Nanobody edits against holo-[acyl-carrier-protein] synthase

The target is holo-[acyl-carrier-protein] synthase from Synergistales.

Target sequence: MIKGTGVDLCSIPRMKLHIRSEKFLKRVFSEEEISFALSKACPEQHFAGYYAAREALAKALTLGLWDMGLKNAWVVHGKMGEPQFSFNDILIKILAERGISKAWLSISHERDMAIAFVILEA

Starting nanobody, numbered sequentially rather than by an antibody scheme: EVQLVESGGGLVQPGGSLRLSCAASGFTLRNVYGIGWVRRAPGKGEELVAYLIISSDITWYADSVKGRFTISADISKNTAYLQMNSLRVEDTAVYYCARLKGWQNGGITIDYWGQGTLVTVSS

In silico complex, binder last:
């Protein structure tokens, strides 16, 4: 049973400006995300995707980003490079209370935009 | 060697109760991420029915069993339990105890499970 869906768009050029601030990077993104994105040719593209993923997740949960917590969910990459959520126990508790056992994530980008789509299942 | 040995299955009438046990060996429940129960009914795929994250005591239940089943663990006995109340015919399945690795690939990841114990709910 689908428990929620969310989608969000994030500007890559705007993210490029924000990530010049080390304080912004550390406030928003996990160390894993920072290390991965900075190893790539276009870090701002990855960071925009990661931010969109957080927004899409919050929408799927019908929560504000502050209530969800920016650091409670982050993106990791599987063997084929596919994005997947990782959660700390704070987020897992929210998911468990809502009967959610699976969180699907897809991230794409085109030109100046990144998009993330989230499906939450029981 | 890692082993999970389920017991406590059997035949029970609708509305009855059973308590399944899962004895772990080759690792400790104190040090594992979590433990869960998966069932496979005839003609259906696998269904994760409950899990427990050991360190944080977070529990999850499938909608089909919520309010009727309770997962627990006794760390000192290295044993997990599934208390099943108000059993229904549709709860008939082989129940497997599962060791959880973490949250990956869009969900809770299982890295080992046992041979299973049969639960039959029938008049």
């Amino acid at each position: 049973m689908i428990k929620g869906t969310g989608v969000d768009l994030c500007s890559i050029p705007r993210m490029k400006l924000h990530i010049r601030s080390e304080k912004f990077l550390k406030r928003v993104f996990s160390e894993e995300e920072i290390s991965f994105a900075l190893s790539k040719a276009c870090p701002e593209q990855h960071f925009a995707g990661y931010y969109a993923a957080r927004e899409a997740l919050a929408k799927a949960l019908t929560l504000g980003l502050w209530d969800m917590g920016l650091k409670n969910a982050w993106v990791v990459h599987g063997k084929m490079g596919e994005p997947q959520f990782s959660f700390n126990d704070i987020l897992i508790k929210i998911l468990a209370e809502r009967g959610i056992s699976k969180a699907w994530l897809s991230i794409s980008h085109e030109r100046d935009m990144a998009i993330a789509f989230v499906i939450l299942e029981a | 060697e890692v082993q999970l040995v389920e017991s406590g299955g059997g035949l029970v009438q609708p509305g009855g109760s059973l308590r399944l046990s899962c004895a772990a060996s080759g690792f400790t429940l104190r040090n594992v991420y979590g433990i869960g129960w998966v069932r496979r009914a005839p003609g259906k795929g696998e269904e994760l029915v409950a899990y427990l994250i050991i360190s944080s005591d977070i529990t999850w239940y499938a909608d089909s069993v919520k309010g009727r089943f309770t997962i627990s663990a006794d760390i000192s006995k290295n044993t997990a339990y599934l208390q099943m109340n108000s059993l229904r015919v549709e709860d008939t399945a082989v129940y497997y105890c599962a060791r959880l690795k973490g949250w990956q690939n869009g969900g809770i990841t299982i890295d080992y499970w046992g041979q299973g114990t049969l639960v039959t709910v029938s008049s």

All structures and binding effects here are predicted by computer, and none has been measured.

Problem 1. In the binder's CDR3 loop, Gly106 makes a hydrogen bond from backbone to backbone with target Ala103, a strand residue. What does G106V do?

Solution. The candidate is predicted to bind better and becomes the baseline, the design on which the next edit is made. Val106 keeps the bond and adds packing against target Trp104. Binder Trp103 also gains contact with target Ala103, while binder Asn105 loses its backbone hydrogen bond to target Gln84. The gain probably comes from laying a compact hydrophobic side chain against an aromatic ring.

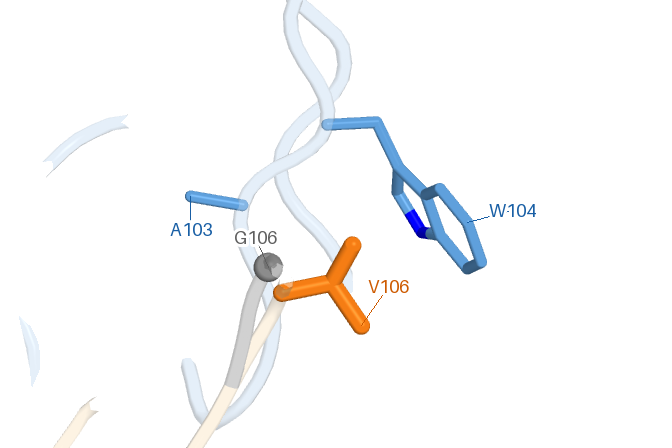
G106V beside target Ala103 and Trp104, with the old side chain in gray, the new one in orange and target residues in blue. Dashes in these pictures mark polar contacts in a single prediction; some don't hold up in repeat predictions, and the text doesn't count them.

Problem 2. The next binder residue, Gly107, only brushes target Ser101. How does G107L compare with the baseline?

Solution. It ranks far lower, so Gly107 stays. No reliable bound arrangement emerges, which leaves the cause uncertain. There may be no room for leucine, or the loop may need a backbone shape that glycine adopts more easily.

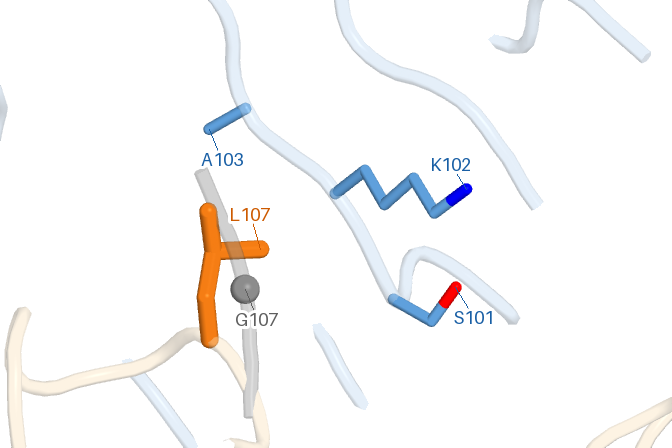
G107L, laid onto the earlier design's pose, with target Ser101, Lys102 and Ala103.

Problem 3. Binder Val106 bonds to the backbone of target Ala103 and rests against target Trp104. What follows from V106I?

Solution. The edit is predicted to be tolerated, with little change in rank, and the baseline keeps valine. Ile106 preserves both interactions and also reaches target Lys102. Both side chains are branched and hydrophobic, and valine apparently already supplies the useful packing.

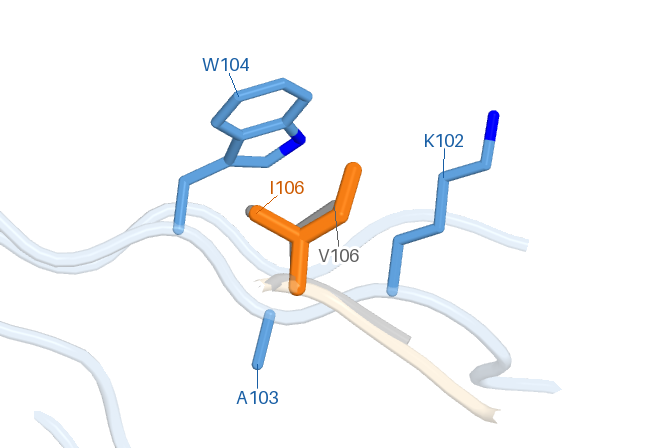
V106I with target Lys102, Ala103 and Trp104.

Problem 4. Binder Asn105, in CDR3, lies against target Gln84 and forms a hydrogen bond with it. How does N105L fare?

Solution. Predicted binding is much weaker, and Asn105 is retained. The candidate cannot be placed on the target with confidence. Leucine is close to asparagine in size but has no amide, so losing the polar pairing with this strand glutamine is a plausible cause.

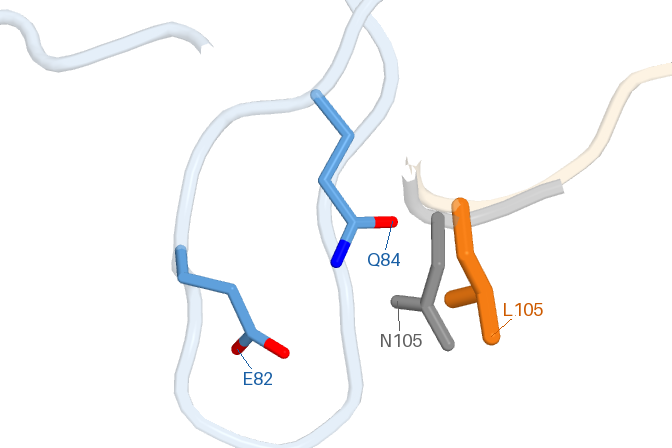
N105L near target Glu82 and Gln84.

Problem 5. Binder Trp103, also in CDR3, sits among target Ile92 and Leu95 on a helix and target Phe87, Ser101, Lys102 and Ala103 on strands. What is the effect of W103Y?

Solution. The edit is predicted to be severely damaging and is dropped. There is no trustworthy model of the new contacts. Tyrosine is still aromatic, but its single ring probably cannot span this largely hydrophobic patch as tryptophan's fused rings do.

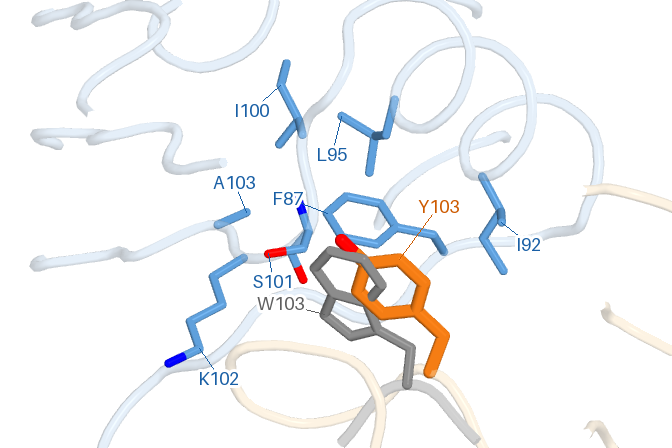
W103Y among target Phe87, Ile92, Leu95, Ile100, Ser101, Lys102 and Ala103.

Problem 6. In the binder's CDR2, Tyr51 makes only glancing contact with target Ile92, Ala96 and Ile100. Where does Y51L rank?

Solution. It ranks far lower than the baseline, which keeps Tyr51. The binding position becomes uncertain, and such light contacts hardly explain the loss. The ring may instead support neighboring binder residues that face the target.

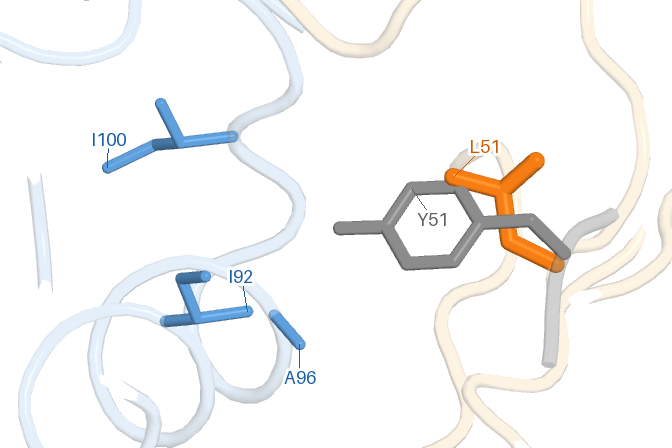
Y51L with target Ile92, Ala96 and Ile100.

Problem 7. Binder Gln104 lies in CDR3 but has no consistent contact with the target. What happens with Q104E?

Solution. This candidate is predicted to bind more tightly, and the baseline now carries G106V/Q104E. Glu104 has no lasting target contact either, so the contacts do not explain the gain. Its negative charge might act at a distance or influence the loop's shape.

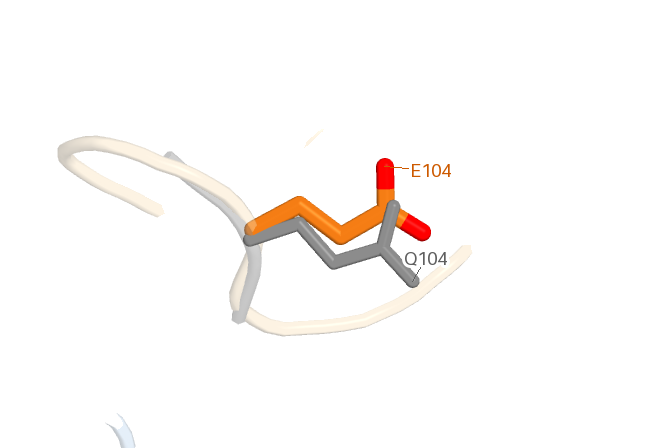
Q104E, with no target residue close enough to be drawn.

Problem 8. In CDR2, binder Ile53 now just grazes target Ile92, while binder Ser56 sits against target Asp89 and hydrogen-bonds to it. How does I53M/S56Y fare?

Solution. The pair is predicted to bind much worse, and neither edit is kept. Met53 contacts target Ala96, and Tyr56 retains a hydrogen bond to target Asp89 without the packing. Binder Ile58 trades target Asp89 for Glu97, binder Tyr51 bonds to the backbone of target Ala96, and binder Trp103 reaches target Ile100. Meanwhile, binder Trp60 loses its contact with target Ala96 and its bond to the backbone of target Gly99. CDR2 seems to shift along the helix into a poorer fit, though neither edit can be blamed alone.

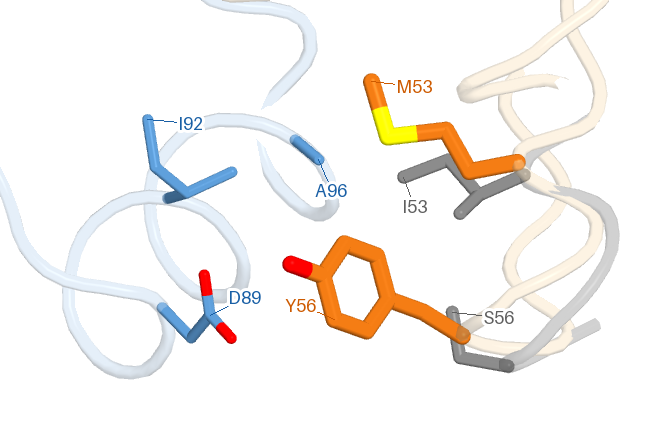
I53M/S56Y, with the old binder laid onto the new pose, beside target Asp89, Ile92 and Ala96.

Problem 9. Binder Val106 offers a nonpolar side chain to target Trp104 and a backbone bond to target Ala103. What does V106Q do?

Solution. The candidate ranks lower, so valine remains. Gln106 keeps the backbone bond and touches target Gln84, Ala103 and Trp104, but binder Asn105 loses both its hydrogen bond and its packing with target Gln84. The longer, polar side chain may gain its contacts by displacing a useful neighbor.

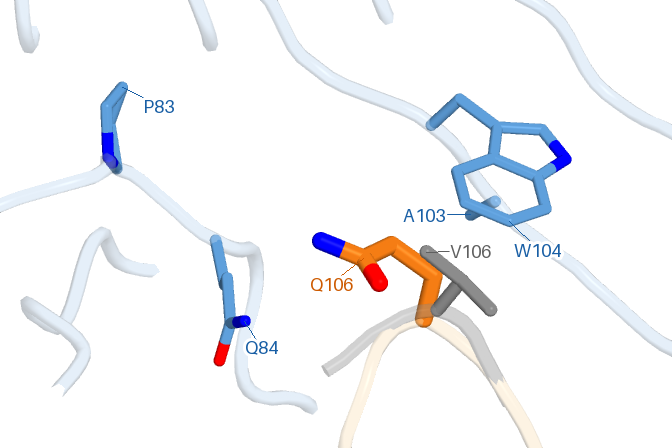
V106Q with target Pro83, Gln84, Ala103 and Trp104.

Problem 10. Tyr33, in the binder's CDR1, lightly touches target Asp89 and Ile92. What is expected of Y33G?

Solution. Much weaker binding is predicted, and Tyr33 stays. No dependable complex is obtained. Glycine removes the ring and frees the backbone, which may loosen the binder's loops where they face the target helix.

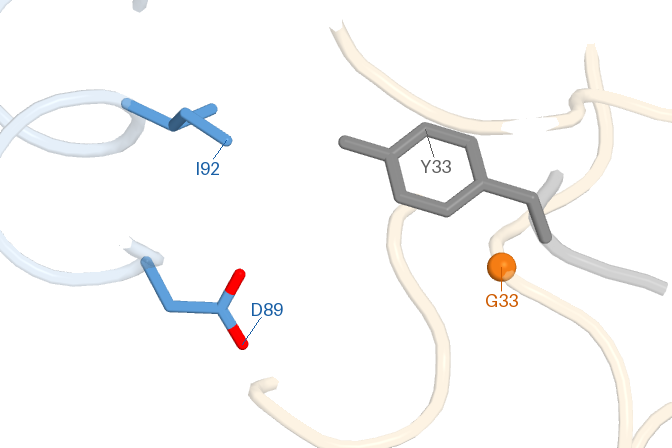
Y33G near target Asp89 and Ile92.

Problem 11. Binder Val106 still contacts target Trp104 and bonds to target Ala103. With Q104E in place, how does the reversal V106G rank?

Solution. It ranks far lower, and the baseline is unchanged. The backbone bond survives, but the packing against target Trp104 disappears, as does the contact between binder Trp103 and target Ala103. These are the contacts that G106V introduced, which supports the inference that they account for valine's advantage.

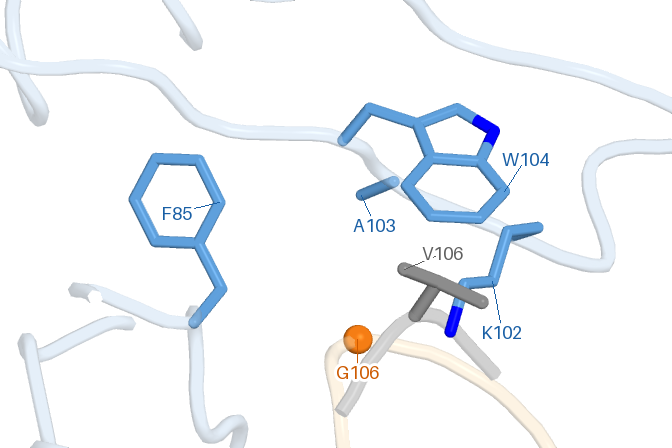
V106G with target Phe85, Lys102, Ala103 and Trp104.

Problem 12. Binder Ser56 nestles against the negatively charged target Asp89 and hydrogen-bonds to it. What comes of S56R?

Solution. The edit is predicted to be very damaging, so serine is retained. Arginine could in principle form a salt bridge with aspartate, but no convincing bound structure appears. Its long side chain probably fits poorly where serine approaches so closely.

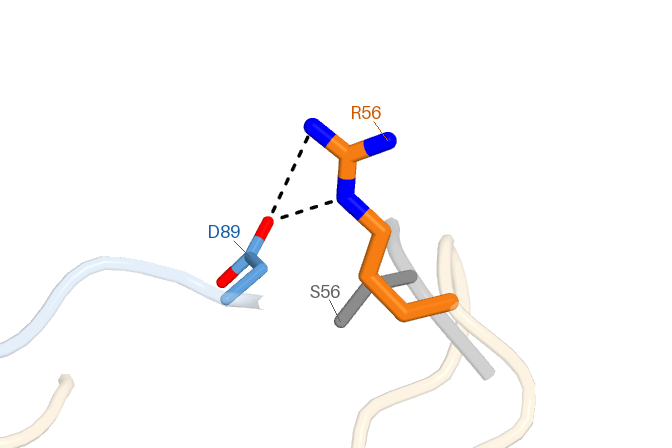
S56R beside target Asp89.

Problem 13. Binder Val106 lies along the target strand, bonded to its Ala103 and touching its Trp104. How does V106W compare?

Solution. This candidate is predicted to bind far worse and is set aside. Its placement on the target is unresolved. Since isoleucine is tolerated here, the likely problem is that tryptophan is too bulky to let the two backbones pair.

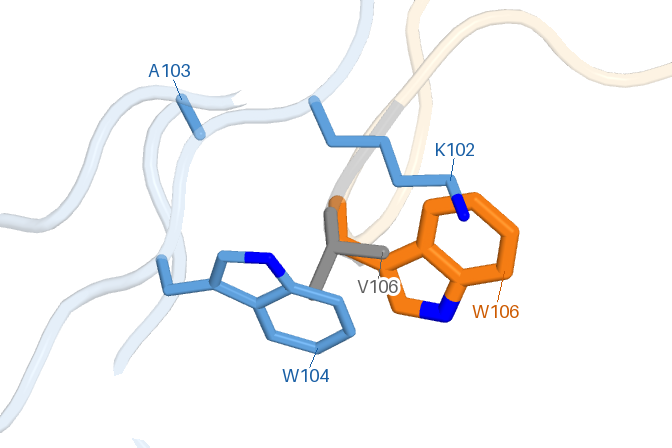
V106W with target Lys102, Ala103 and Trp104.

Problem 14. Binder Ser56 has both a hydrogen bond and close packing with target Asp89. What does S56H do?

Solution. The candidate ranks much lower, and Ser56 stays. His56 keeps both kinds of contact, so these alone do not explain the drop. Tyrosine, arginine and histidine are all larger than serine, which suggests a size limit, although tyrosine is tested only alongside another edit.

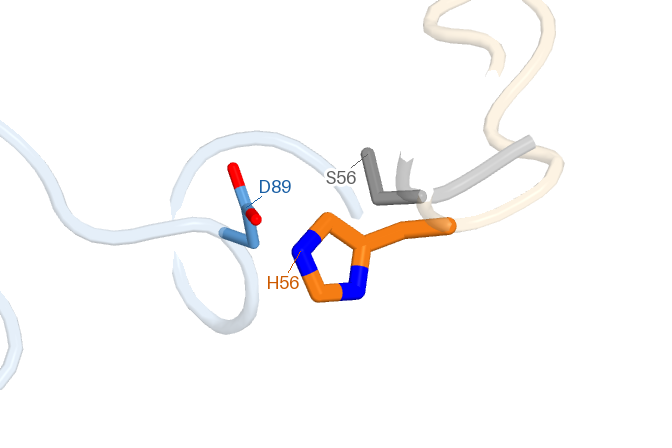
S56H beside target Asp89.

Problem 15. Binder Ile58, in CDR2, rests on target Asp89, Ile92 and Lys93 along the helix. What is the effect of I58H?

Solution. Binding is predicted to be far weaker, so the baseline keeps Ile58. The modelled complex is too uncertain to show new contacts. A flat, polar ring is probably a poor match for target Ile92 and the hydrocarbon stem of target Lys93.

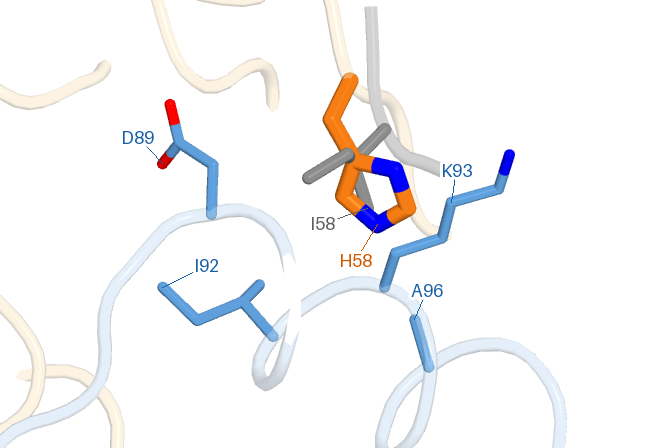
I58H with target Asp89, Ile92, Lys93 and Ala96.

Problem 16. In the current baseline, binder Tyr51 skims target Ile92 and Ala96. How does Y51R fare?

Solution. It ranks far lower and is not carried forward. No clear binding position is found. Nonpolar leucine and charged arginine both fare badly here, which suggests that tyrosine's shape matters, perhaps for organizing the binder's own surface.

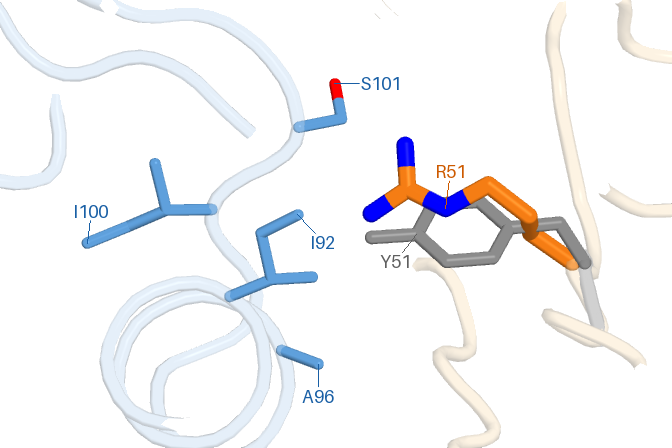
Y51R, laid onto the earlier design's pose, with target Ile92, Ala96, Ile100 and Ser101.

Problem 17. Binder Thr59 in CDR2 has marginal contact with target Ala96, and binder Thr109 in CDR3 has no persistent target contact. What follows from T59I/T109S?

Solution. The pair is predicted to be advantageous, and both edits join the baseline. Ile59 still only grazes target Ala96, and Ser109 finds no steady partner on the target, but binder Tyr33 gains a hydrogen bond to target Asp89. A small adjustment of the loops may be responsible. Neither edit is tested alone, so the credit cannot be divided.

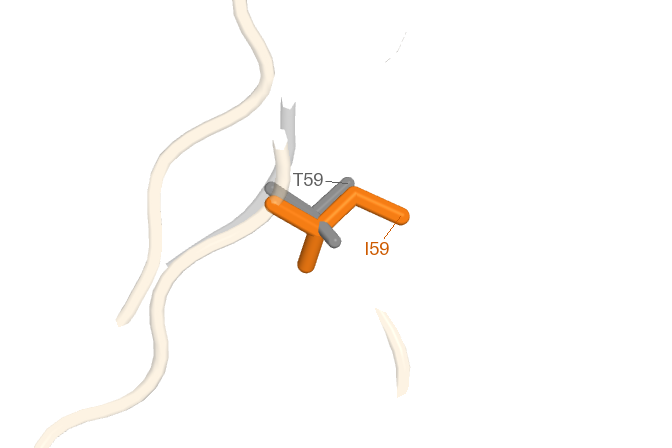
T59I, with no target residue close enough to be drawn.

The best design overall carries T59I/Q104E/G106V/T109S and ranks far higher than the starting nanobody. Its interface is predicted with moderate confidence.

Final sequence: EVQLVESGGGLVQPGGSLRLSCAASGFTLRNVYGIGWVRRAPGKGEELVAYLIISSDIIWYADSVKGRFTISADISKNTAYLQMNSLRVEDTAVYYCARLKGWENVGISIDYWGQGTLVTVSS

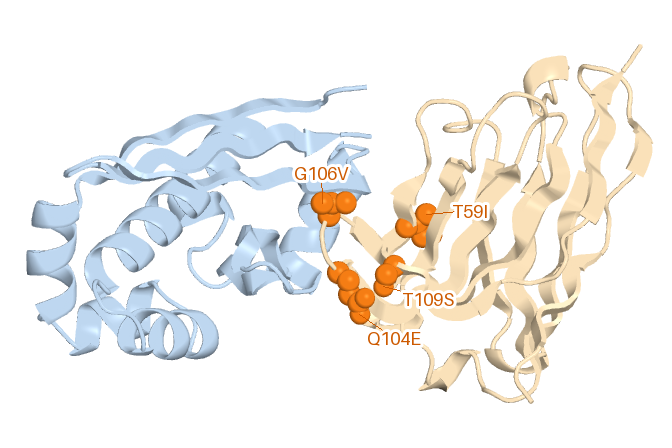
The whole final complex, with the target in pale blue, the binder in pale orange and the side chains that differ from the start as orange spheres.

The predictions favor a binder that covers the target's helix and adjoining strands together. In CDR3, they favor a broad aromatic, binder Trp103, against target Phe87, Ile92, Leu95, Ser101, Lys102 and Ala103, and a small amide, binder Asn105, paired with target Gln84. Binder position 106 does best with valine or isoleucine, which packs against target Trp104 while the backbone bonds to target Ala103.

Along the helix, the favored arrangement has the binder's small Ser56 and aromatic Tyr33 hydrogen-bonding to target Asp89, and its hydrophobic Ile58 lying on target Asp89, Ile92 and Lys93. Binder Trp60 covers target Ala96, Gly99, Ile100 and Ser101 and bonds to the Gly99 backbone, while binder Asp63 forms a salt bridge with target Lys3, although no edit tests either position. Binder Glu104 and the Ile59 and Ser109 pair are also favored despite little or no direct contact.

The predictions argue against enlarging binder Ser56 or Gly107, shrinking binder Trp103, making binder Asn105 nonpolar or Ile58 polar, and placing glycine, glutamine or tryptophan at binder position 106. They also favor keeping binder Tyr33 and Tyr51, whose replacement is predicted to be costly even when their contact with the target is slight.